How does a binder get a grip on a surface where greasy and charged groups lie side by side? That was the problem posed by this site on the UPF0301 protein DD670_09900, from Planctomycetota. Its strands offered leucines, an isoleucine and a tryptophan, but these were mixed in with acidic side chains, which are costly to take out of water, and with glycines, which offer only backbone.

Here is the target: MFALSANNDRRPGCSLVPRRNPLFPRRVHGMKSLQGQLLVATPRLPDENFFHTVVLMVEHNQDGALGVVLNRIADQSVGQLWAEVSNAPCTSEQKINLGGPVSGPLLAVHTNSQLSEIEIVAGVYLAARKEHLDELVQQNAHRYRVFLGHSGWGSGQLENELEQGAWLVTPATKEYIFHAGEEDLWEKATKYIGDSILLESLHIKRMPEDPSVN

And here is the starting nanobody: QVQLVESGGGLVQAGGSLRLSCAVSGRTSLIQGVGWFRQAPGKEREFVATINWSGGGTLYADSVKGRFTISRDTAKNMVFLQMNSLKIEDTALYYCAVPWGWSPATSPFAVLYQYWGQGTQVTVSS

The two are predicted to dock like this:
Amino acid sequence: MFALSANNDRRPGCSLVPRRNPLFPRRVHGMKSLQGQLLVATPRLPDENFFHTVVLMVEHNQDGALGVVLNRIADQSVGQLWAEVSNAPCTSEQKINLGGPVSGPLLAVHTNSQLSEIEIVAGVYLAARKEHLDELVQQNAHRYRVFLGHSGWGSGQLENELEQGAWLVTPATKEYIFHAGEEDLWEKATKYIGDSILLESLHIKRMPEDPSVN
Amino acid sequence: QVQLVESGGGLVQAGGSLRLSCAVSGRTSLIQGVGWFRQAPGKEREFVATINWSGGGTLYADSVKGRFTISRDTAKNMVFLQMNSLKIEDTALYYCAVPWGWSPATSPFAVLYQYWGQGTQVTVSS
Repeated sequence: MFALSANNDRRPGCSLVPRRNPLFPRRVHGMKSLQGQLLVATPRLPDENFFHTVVLMVEHNQDGALGVVLNRIADQSVGQLWAEVSNAPCTSEQKINLGGPVSGPLLAVHTNSQLSEIEIVAGVYLAARKEHLDELVQQNAHRYRVFLGHSGWGSGQLENELEQGAWLVTPATKEYIFHAGEEDLWEKATKYIGDSILLESLHIKRMPEDPSVN
Repeated sequence: QVQLVESGGGLVQAGGSLRLSCAVSGRTSLIQGVGWFRQAPGKEREFVATINWSGGGTLYADSVKGRFTISRDTAKNMVFLQMNSLKIEDTALYYCAVPWGWSPATSPFAVLYQYWGQGTQVTVSS
């Protein structure tokens, strides 16, 4: 099943691209926001920095967009990085994520509402302040992922890329956000979106399977 | 280690002009850029303009392009926002800010800014 990018449909035509896609405006900002969506790179995307990437959109407005790549991993662990940048103890073997080519503060995507600087989706937050990051890496009650670098788009840039079919869009879930580093997230996301487009183009709704056990 | 103090706010009639200043002190040798943001009552903070410290490159929000000009005086560690053709919609508390040391020198996203001033009020009347 191929991704929707082969169709270059400027309007989302199925469940793969939610009706709440920023291309269908919300009234609050005067333009649709992709905050809380996943961008899934298509074969039409020429930018080597984003080949086969899945990007979590943190902010999107008239001034541009800010995101983090979910499926690129550095060799360095969080514990190794913290030994270099902080006095806070951290022994985490979790790998640092490469969030994109733009330098910036370390960022964390996490589930602790007390340390929220941006709520990305319900129950998932961004932190960039050092005191928040230090606290996050010293606990296990809340899930977190640490990102080095981020992805940036200038005003109008992401909208143009979407029009050209460079990205597929689907809502982010905690499952995708916190499981990205363990599997081929890009392959799973493109297959999911492609299957949904096929079902919609054939007017077939997805039916949940509920296996009875015992 | 960086302090920012805004000044120059006040009351001005629509169509008028106002010049804001931002004095930057402390560890100023590490400044790579300065941005202006604003927040109207009941609204989220929004980007206004930013300037690259060394090269002077600028970025403006679309809502202020052609009306506002950001500039800096690196010898005095000052940044200015010249605001012309003011509209009622420009009424807000205006903040200057310095990005994290490793952040891009210019960015429209407030989360990438480490140090902030207390703000100066601009009120545009009809």

Please keep in mind that every structure and binding effect here was predicted by a model, and none was measured. Residues are numbered sequentially along each chain, without an antibody scheme.

At the start, the nanobody's framework residue F47 rested against target D63, and the other main contacts came from CDR3. In each trial, a script edited the best design so far, which we will call the template.

## Trial 1: P108T, F109L, L112N

We begin with P108T, F109L and L112N, which together made a far poorer predicted binder. In the template, binder P108 lay against target D63, binder F109 covered target E59, G64, A65 and L66, and binder L112 met target P105 and H150. The variant could not be placed reliably, so its contacts were unknown. Losing an aromatic ring while making two nonpolar contacts more polar may have cost too much packing.

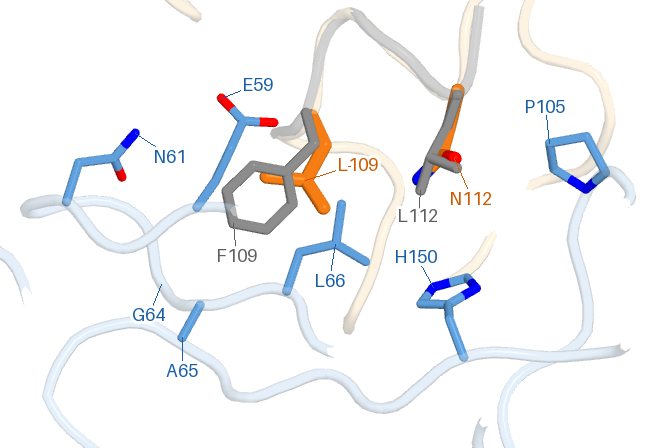
Binder edits F109L and L112N are overlaid on the template's pose, with old side chains gray, new ones orange, and target residues including E59, L66, P105 and H150 blue. Only one of the repeated predictions is pictured each time, with dashes for its possible hydrogen bonds; the text goes by what most predictions agree on, which may be fewer bonds.

## Trial 2: P104G, F109W, V111G

With P104G, F109W and V111G, predicted affinity was much lower, and no dependable pose emerged. Binder P104 had touched target V102, and binder V111 had touched target I118. Glycine has no side chain to offer either partner and also loosens a loop, so we cannot simply blame the bulkier tryptophan.

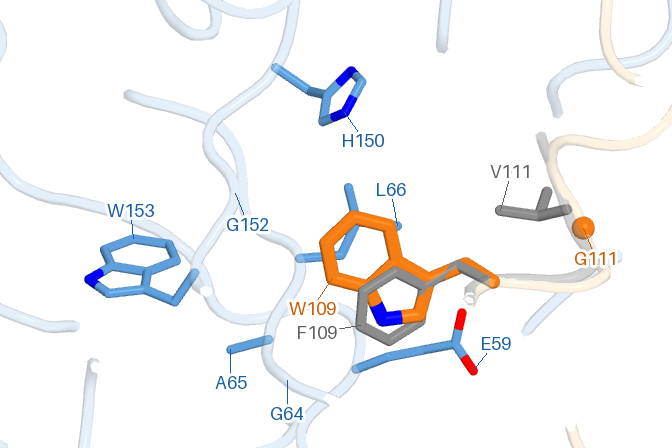
Binder F109W and V111G are laid onto the template's pose, with target E59, L66, H150 and W153.

## Trial 3: S103H, F109S

The pair S103H and F109S was predicted to destabilize the complex severely, leaving its geometry uncertain. Binder S103 had only grazed the target loop from S103 to P105. The likelier culprit was therefore binder position 109, where a small hydroxyl could hardly cover the same surface as a phenyl ring.

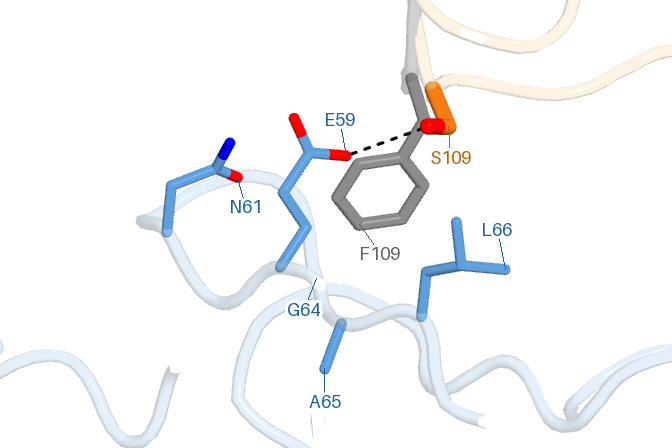
Binder F109S is shown with target E59, N61, G64, A65 and L66.

## Trial 4: P104N, F109L, V111S

Next came P104N, F109L and V111S, and this variant was predicted to bind far more weakly. It had no trustworthy pose to inspect. Binder positions that had faced target V102 and I118 were now polar, and those hydrocarbon partners presumably could not repay the cost of shedding water.

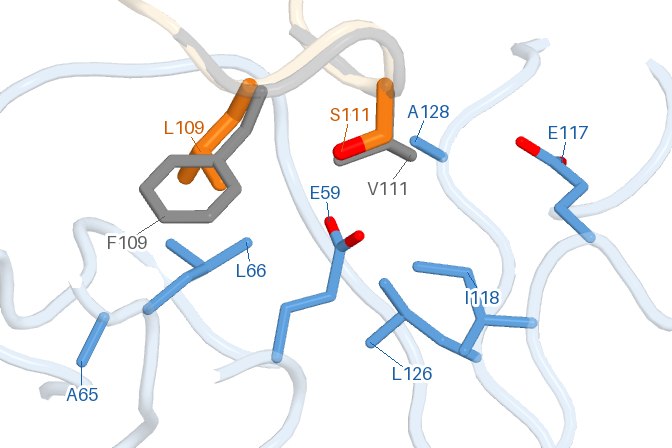
Binder F109L and V111S appear on the template's pose, with target E59, L66, I118 and L126.

## Trial 5: P104S, V111R

Combining P104S with V111R was computed to be strongly unfavorable. Binder F109 was intact, yet the model could not settle on a pose, so that ring alone was not enough. A long, charged arginine may have been ill suited to target I118, or the loop may have missed its proline beside target V102.

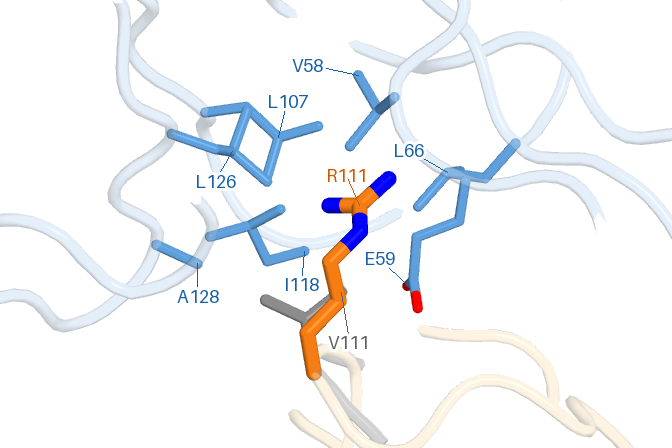
Binder V111R is overlaid on the template's pose, with target L66, L107, I118 and L126.

## Trial 6: W100F, F109D

After W100F and F109D, predicted affinity was again far lower, with no reliable placement. The first edit shrank the ring that had rested on target P105. The second put a carboxylate where the binder had met target E59 and L66, plausibly adding charge repulsion to lost packing.

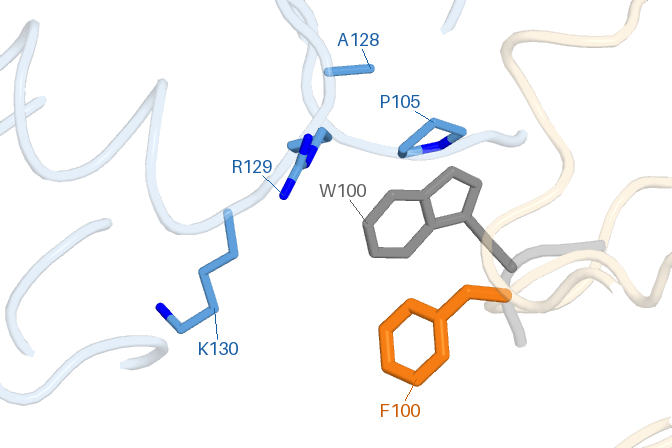
Binder W100F is laid onto the template's pose, with target P105, A128, R129 and K130.

## Trial 7: W100Y, P108F, L112Y

The edits W100Y, P108F and L112Y gave a much poorer predicted binder, whose position on the target was unresolved. Large rings replaced the binder's proline at target D63 and its leucine at target P105 and H150. Perhaps these spots lacked room, although the three effects could not be separated.

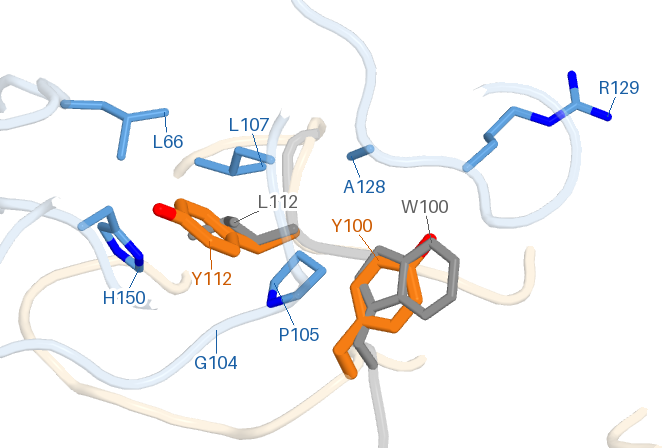
Binder L112Y and W100Y appear on the template's pose, with target L66, P105, R129 and H150.

## Trial 8: G33A, G55D, L112I

Now consider G33A in CDR1, G55D in CDR2 and L112I in CDR3, which were predicted to destabilize the complex greatly. Neither binder glycine had made steady contact, and isoleucine kept a nonpolar side chain at the position that had met target P105 and H150. With no credible new pose, the contacts did not explain so large a loss.

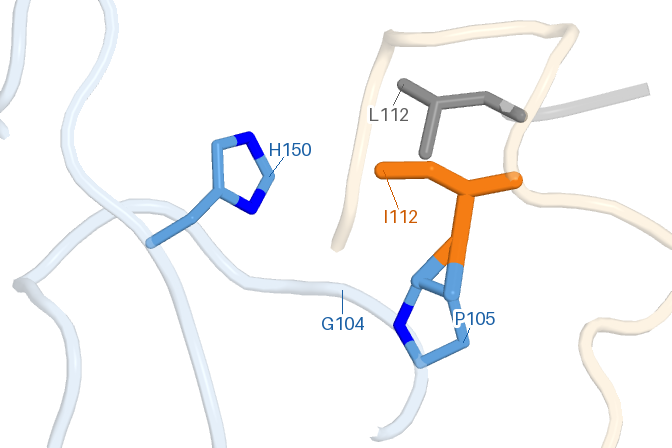
Binder L112I is shown with target G104, P105 and H150.

## Trial 9: S103T, F109L, V111A

A variant carrying S103T, F109L and V111A was predicted to bind much more weakly and could not be positioned with confidence. Two of these edits trimmed side chains that had reached target L66 and I118. Both stayed nonpolar, which suggested that size and shape mattered as well as greasiness.

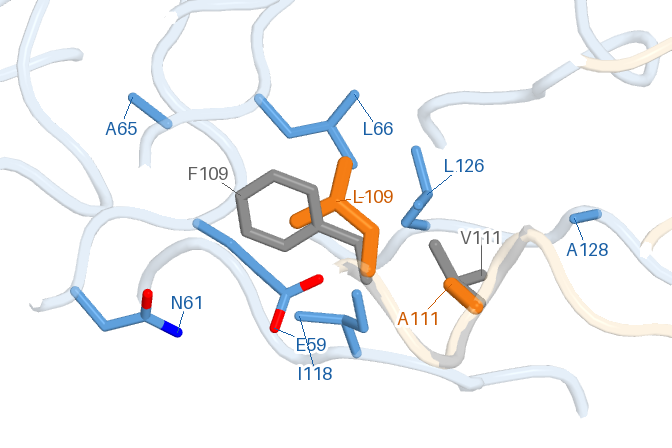
Binder F109L and V111A are overlaid on the template's pose, with target E59, L66, I118 and L126.

## Trial 10: P108E, F109L

Together, P108E and F109L were computed to be highly unfavorable. The pose was again uncertain, but binder P108 had sat against target D63, where a glutamate might be repelled. This variant also lacked the aromatic ring at binder position 109, so charge need not have been the whole story.

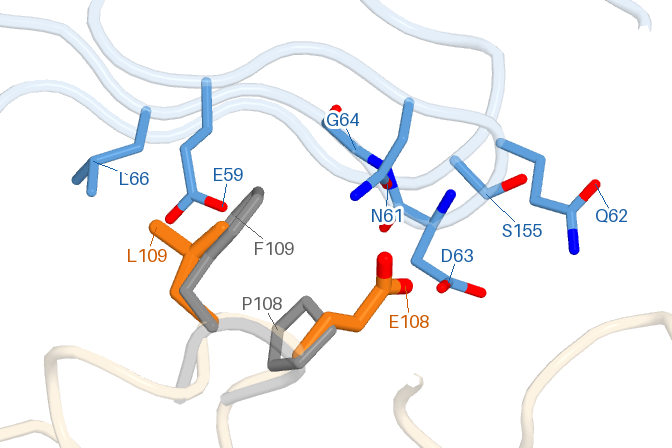
Binder F109L and P108E are laid onto the template's pose, with target E59, D63, G64 and L66.

## Trial 11: S103G, P104L, F109L

With S103G, P104L and F109L, predicted affinity fell sharply, and no clear binding arrangement appeared. Adding a glycine and removing the proline that had met target V102 probably made CDR3 floppier, on top of losing the phenyl ring. The starting design remained the template.

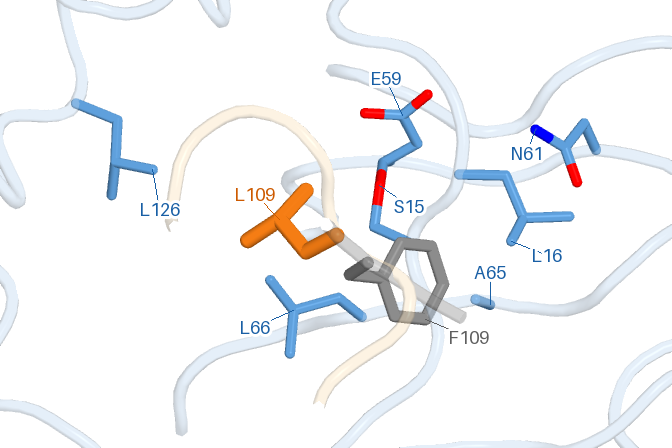
Binder F109L is shown with target residues including E59, N61, A65 and L66.

## Trial 12: I31V, W100E

The pair I31V and W100E produced a better predicted binder. Binder position 31, in CDR1, made no steady contact before or after. Binder E100 still lay against target P105, as the tryptophan had, while binder V111 gained a contact with target L126.

So the large ring was dispensable here. Glutamate may have suited a neighborhood containing target R129 and K130, though no salt bridge was seen and neither edit was tested alone. Both were carried forward into the new template.

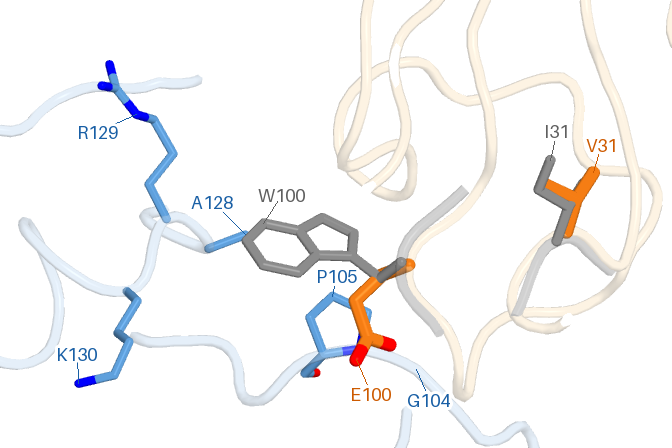
Binder W100E and I31V are shown with target G104, P105, A128, R129 and K130.

## Trial 13: A105V, Q114E

Adding A105V and Q114E lowered predicted affinity. Neither position had touched the target steadily before, and now binder V105 met target V102 while binder E114 met target R129. But E114 also came close to the like charge of target E131, the pose shifted, and binder L112 lost its contact with target H150. Those costs apparently outweighed the new packing, and the template stayed as it was.

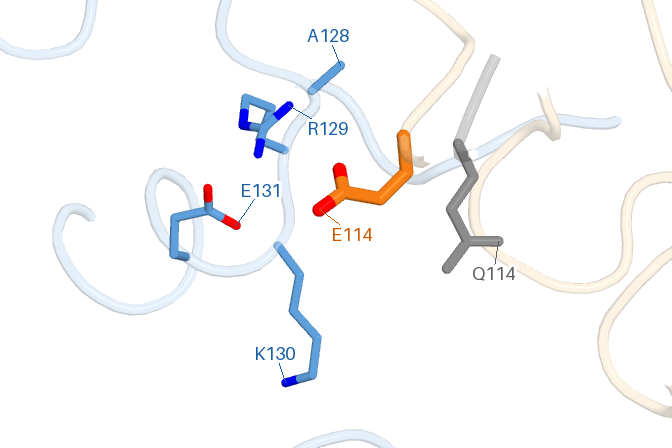
Binder Q114E is shown with target A128, R129, K130 and E131.

## Trial 14: G101K, S103N, A105V

With G101K, S103N and A105V, the nanobody was predicted to bind far more tightly. Binder K101 lay along target S103 and G104, where the glycine had made no steady contact. Binder N103 settled against target V102, replacing the serine's glancing touch on that loop. Binder V105, unlike the alanine, reached target W153, whose broad ring is a natural partner for a nonpolar side chain.

The pose shifted too. Binder T106 gained a hydrogen bond to target H150 and packed against both that residue and target G152. Meanwhile, binder E100, W102 and P104 let go of target P105, G104 and V102, respectively.

Notice that A105V had also appeared in trial 13, with a different partner and the opposite outcome. The gain seemed to belong to the rearranged interface as a whole, and all three edits entered the template.

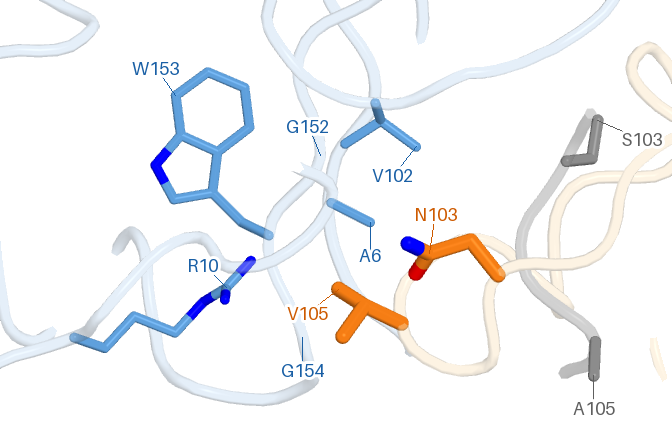
Binder S103N and A105V are shown with the old binder laid onto the new pose, alongside target V102, G152, W153 and G154.

## Trial 15: F109W, V111I, L112M

The edits F109W, V111I and L112M were predicted to destabilize the complex markedly. In the template, binder F109 still covered its patch around target L66, binder V111 met target I118 and L126, and binder L112 met target L66, P105 and H150. All three replacements were hydrophobic, yet no convincing pose resulted. Larger or longer side chains may have spoiled a close fit.

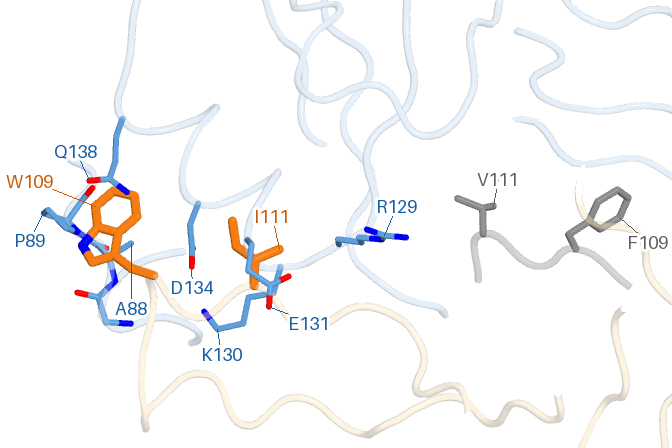
Binder F109W and V111I are overlaid on the template's pose, with target residues including R129, K130, E131 and D134.

## Trial 16: K101Q, V105E, F109W

Introducing K101Q, V105E and F109W made a far poorer predicted binder, with no secure placement, and the template was kept. Glutamine replaced the lysine beside target S103 and G104, and a charge replaced the valine on target W153. That charge or the larger ring at binder position 109 could have been responsible, but neither was isolated.

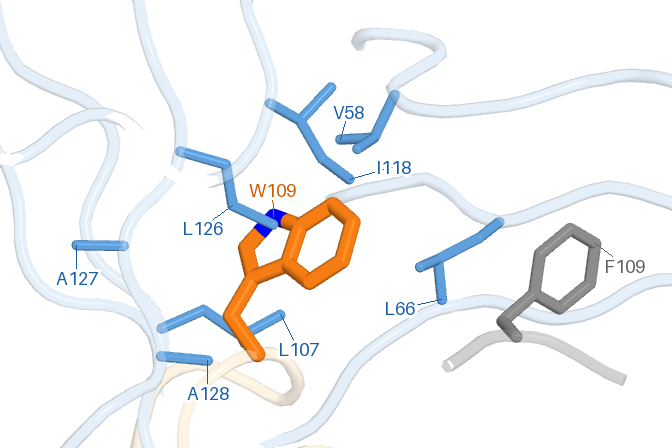
Binder F109W appears on the template's pose, with target L66, L107, I118 and L126.

## The resulting design

The best design overall came from trial 14. It carried I31V, W100E, G101K, S103N and A105V, had a confidently modelled interface, and was predicted to bind far more tightly than the starting nanobody.

Here is its sequence: QVQLVESGGGLVQAGGSLRLSCAVSGRTSLVQGVGWFRQAPGKEREFVATINWSGGGTLYADSVKGRFTISRDTAKNMVFLQMNSLKIEDTALYYCAVPEKWNPVTSPFAVLYQYWGQGTQVTVSS

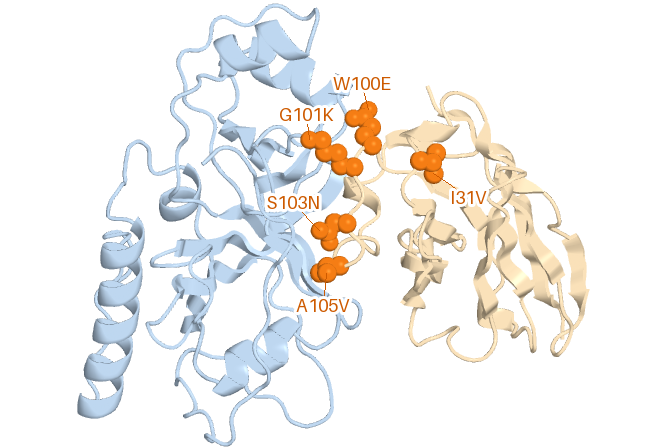
The whole final complex is shown with the target pale blue, the binder pale orange, and side chains that differ from the start as orange spheres.

So what did this target want from a binder? The predictions favored a closely fitted nonpolar stretch of CDR3. That meant proline at binder position 108, joining framework F47 against target D63, and phenylalanine at 109 over target E59, G64, A65 and L66. It also meant valine at 111 against target I118 and L126, and leucine at 112 against target L66, P105 and H150. Every variant that altered any of these four CDR3 residues had much lower predicted affinity, although none was a single edit.

Earlier in the loop, the predictions favored a combination: lysine at binder position 101 along target S103 and G104, asparagine at 103 against target V102, a small hydrophobic valine at 105 on target W153, and threonine at 106 hydrogen bonding to target H150. Binder position 100 did not need an aromatic ring.

The changes to avoid, by the same predictions, were shrinking, enlarging or adding polarity to the nonpolar stretch, replacing binder P104, and probably placing acidic side chains beside target E59, D63 or E131.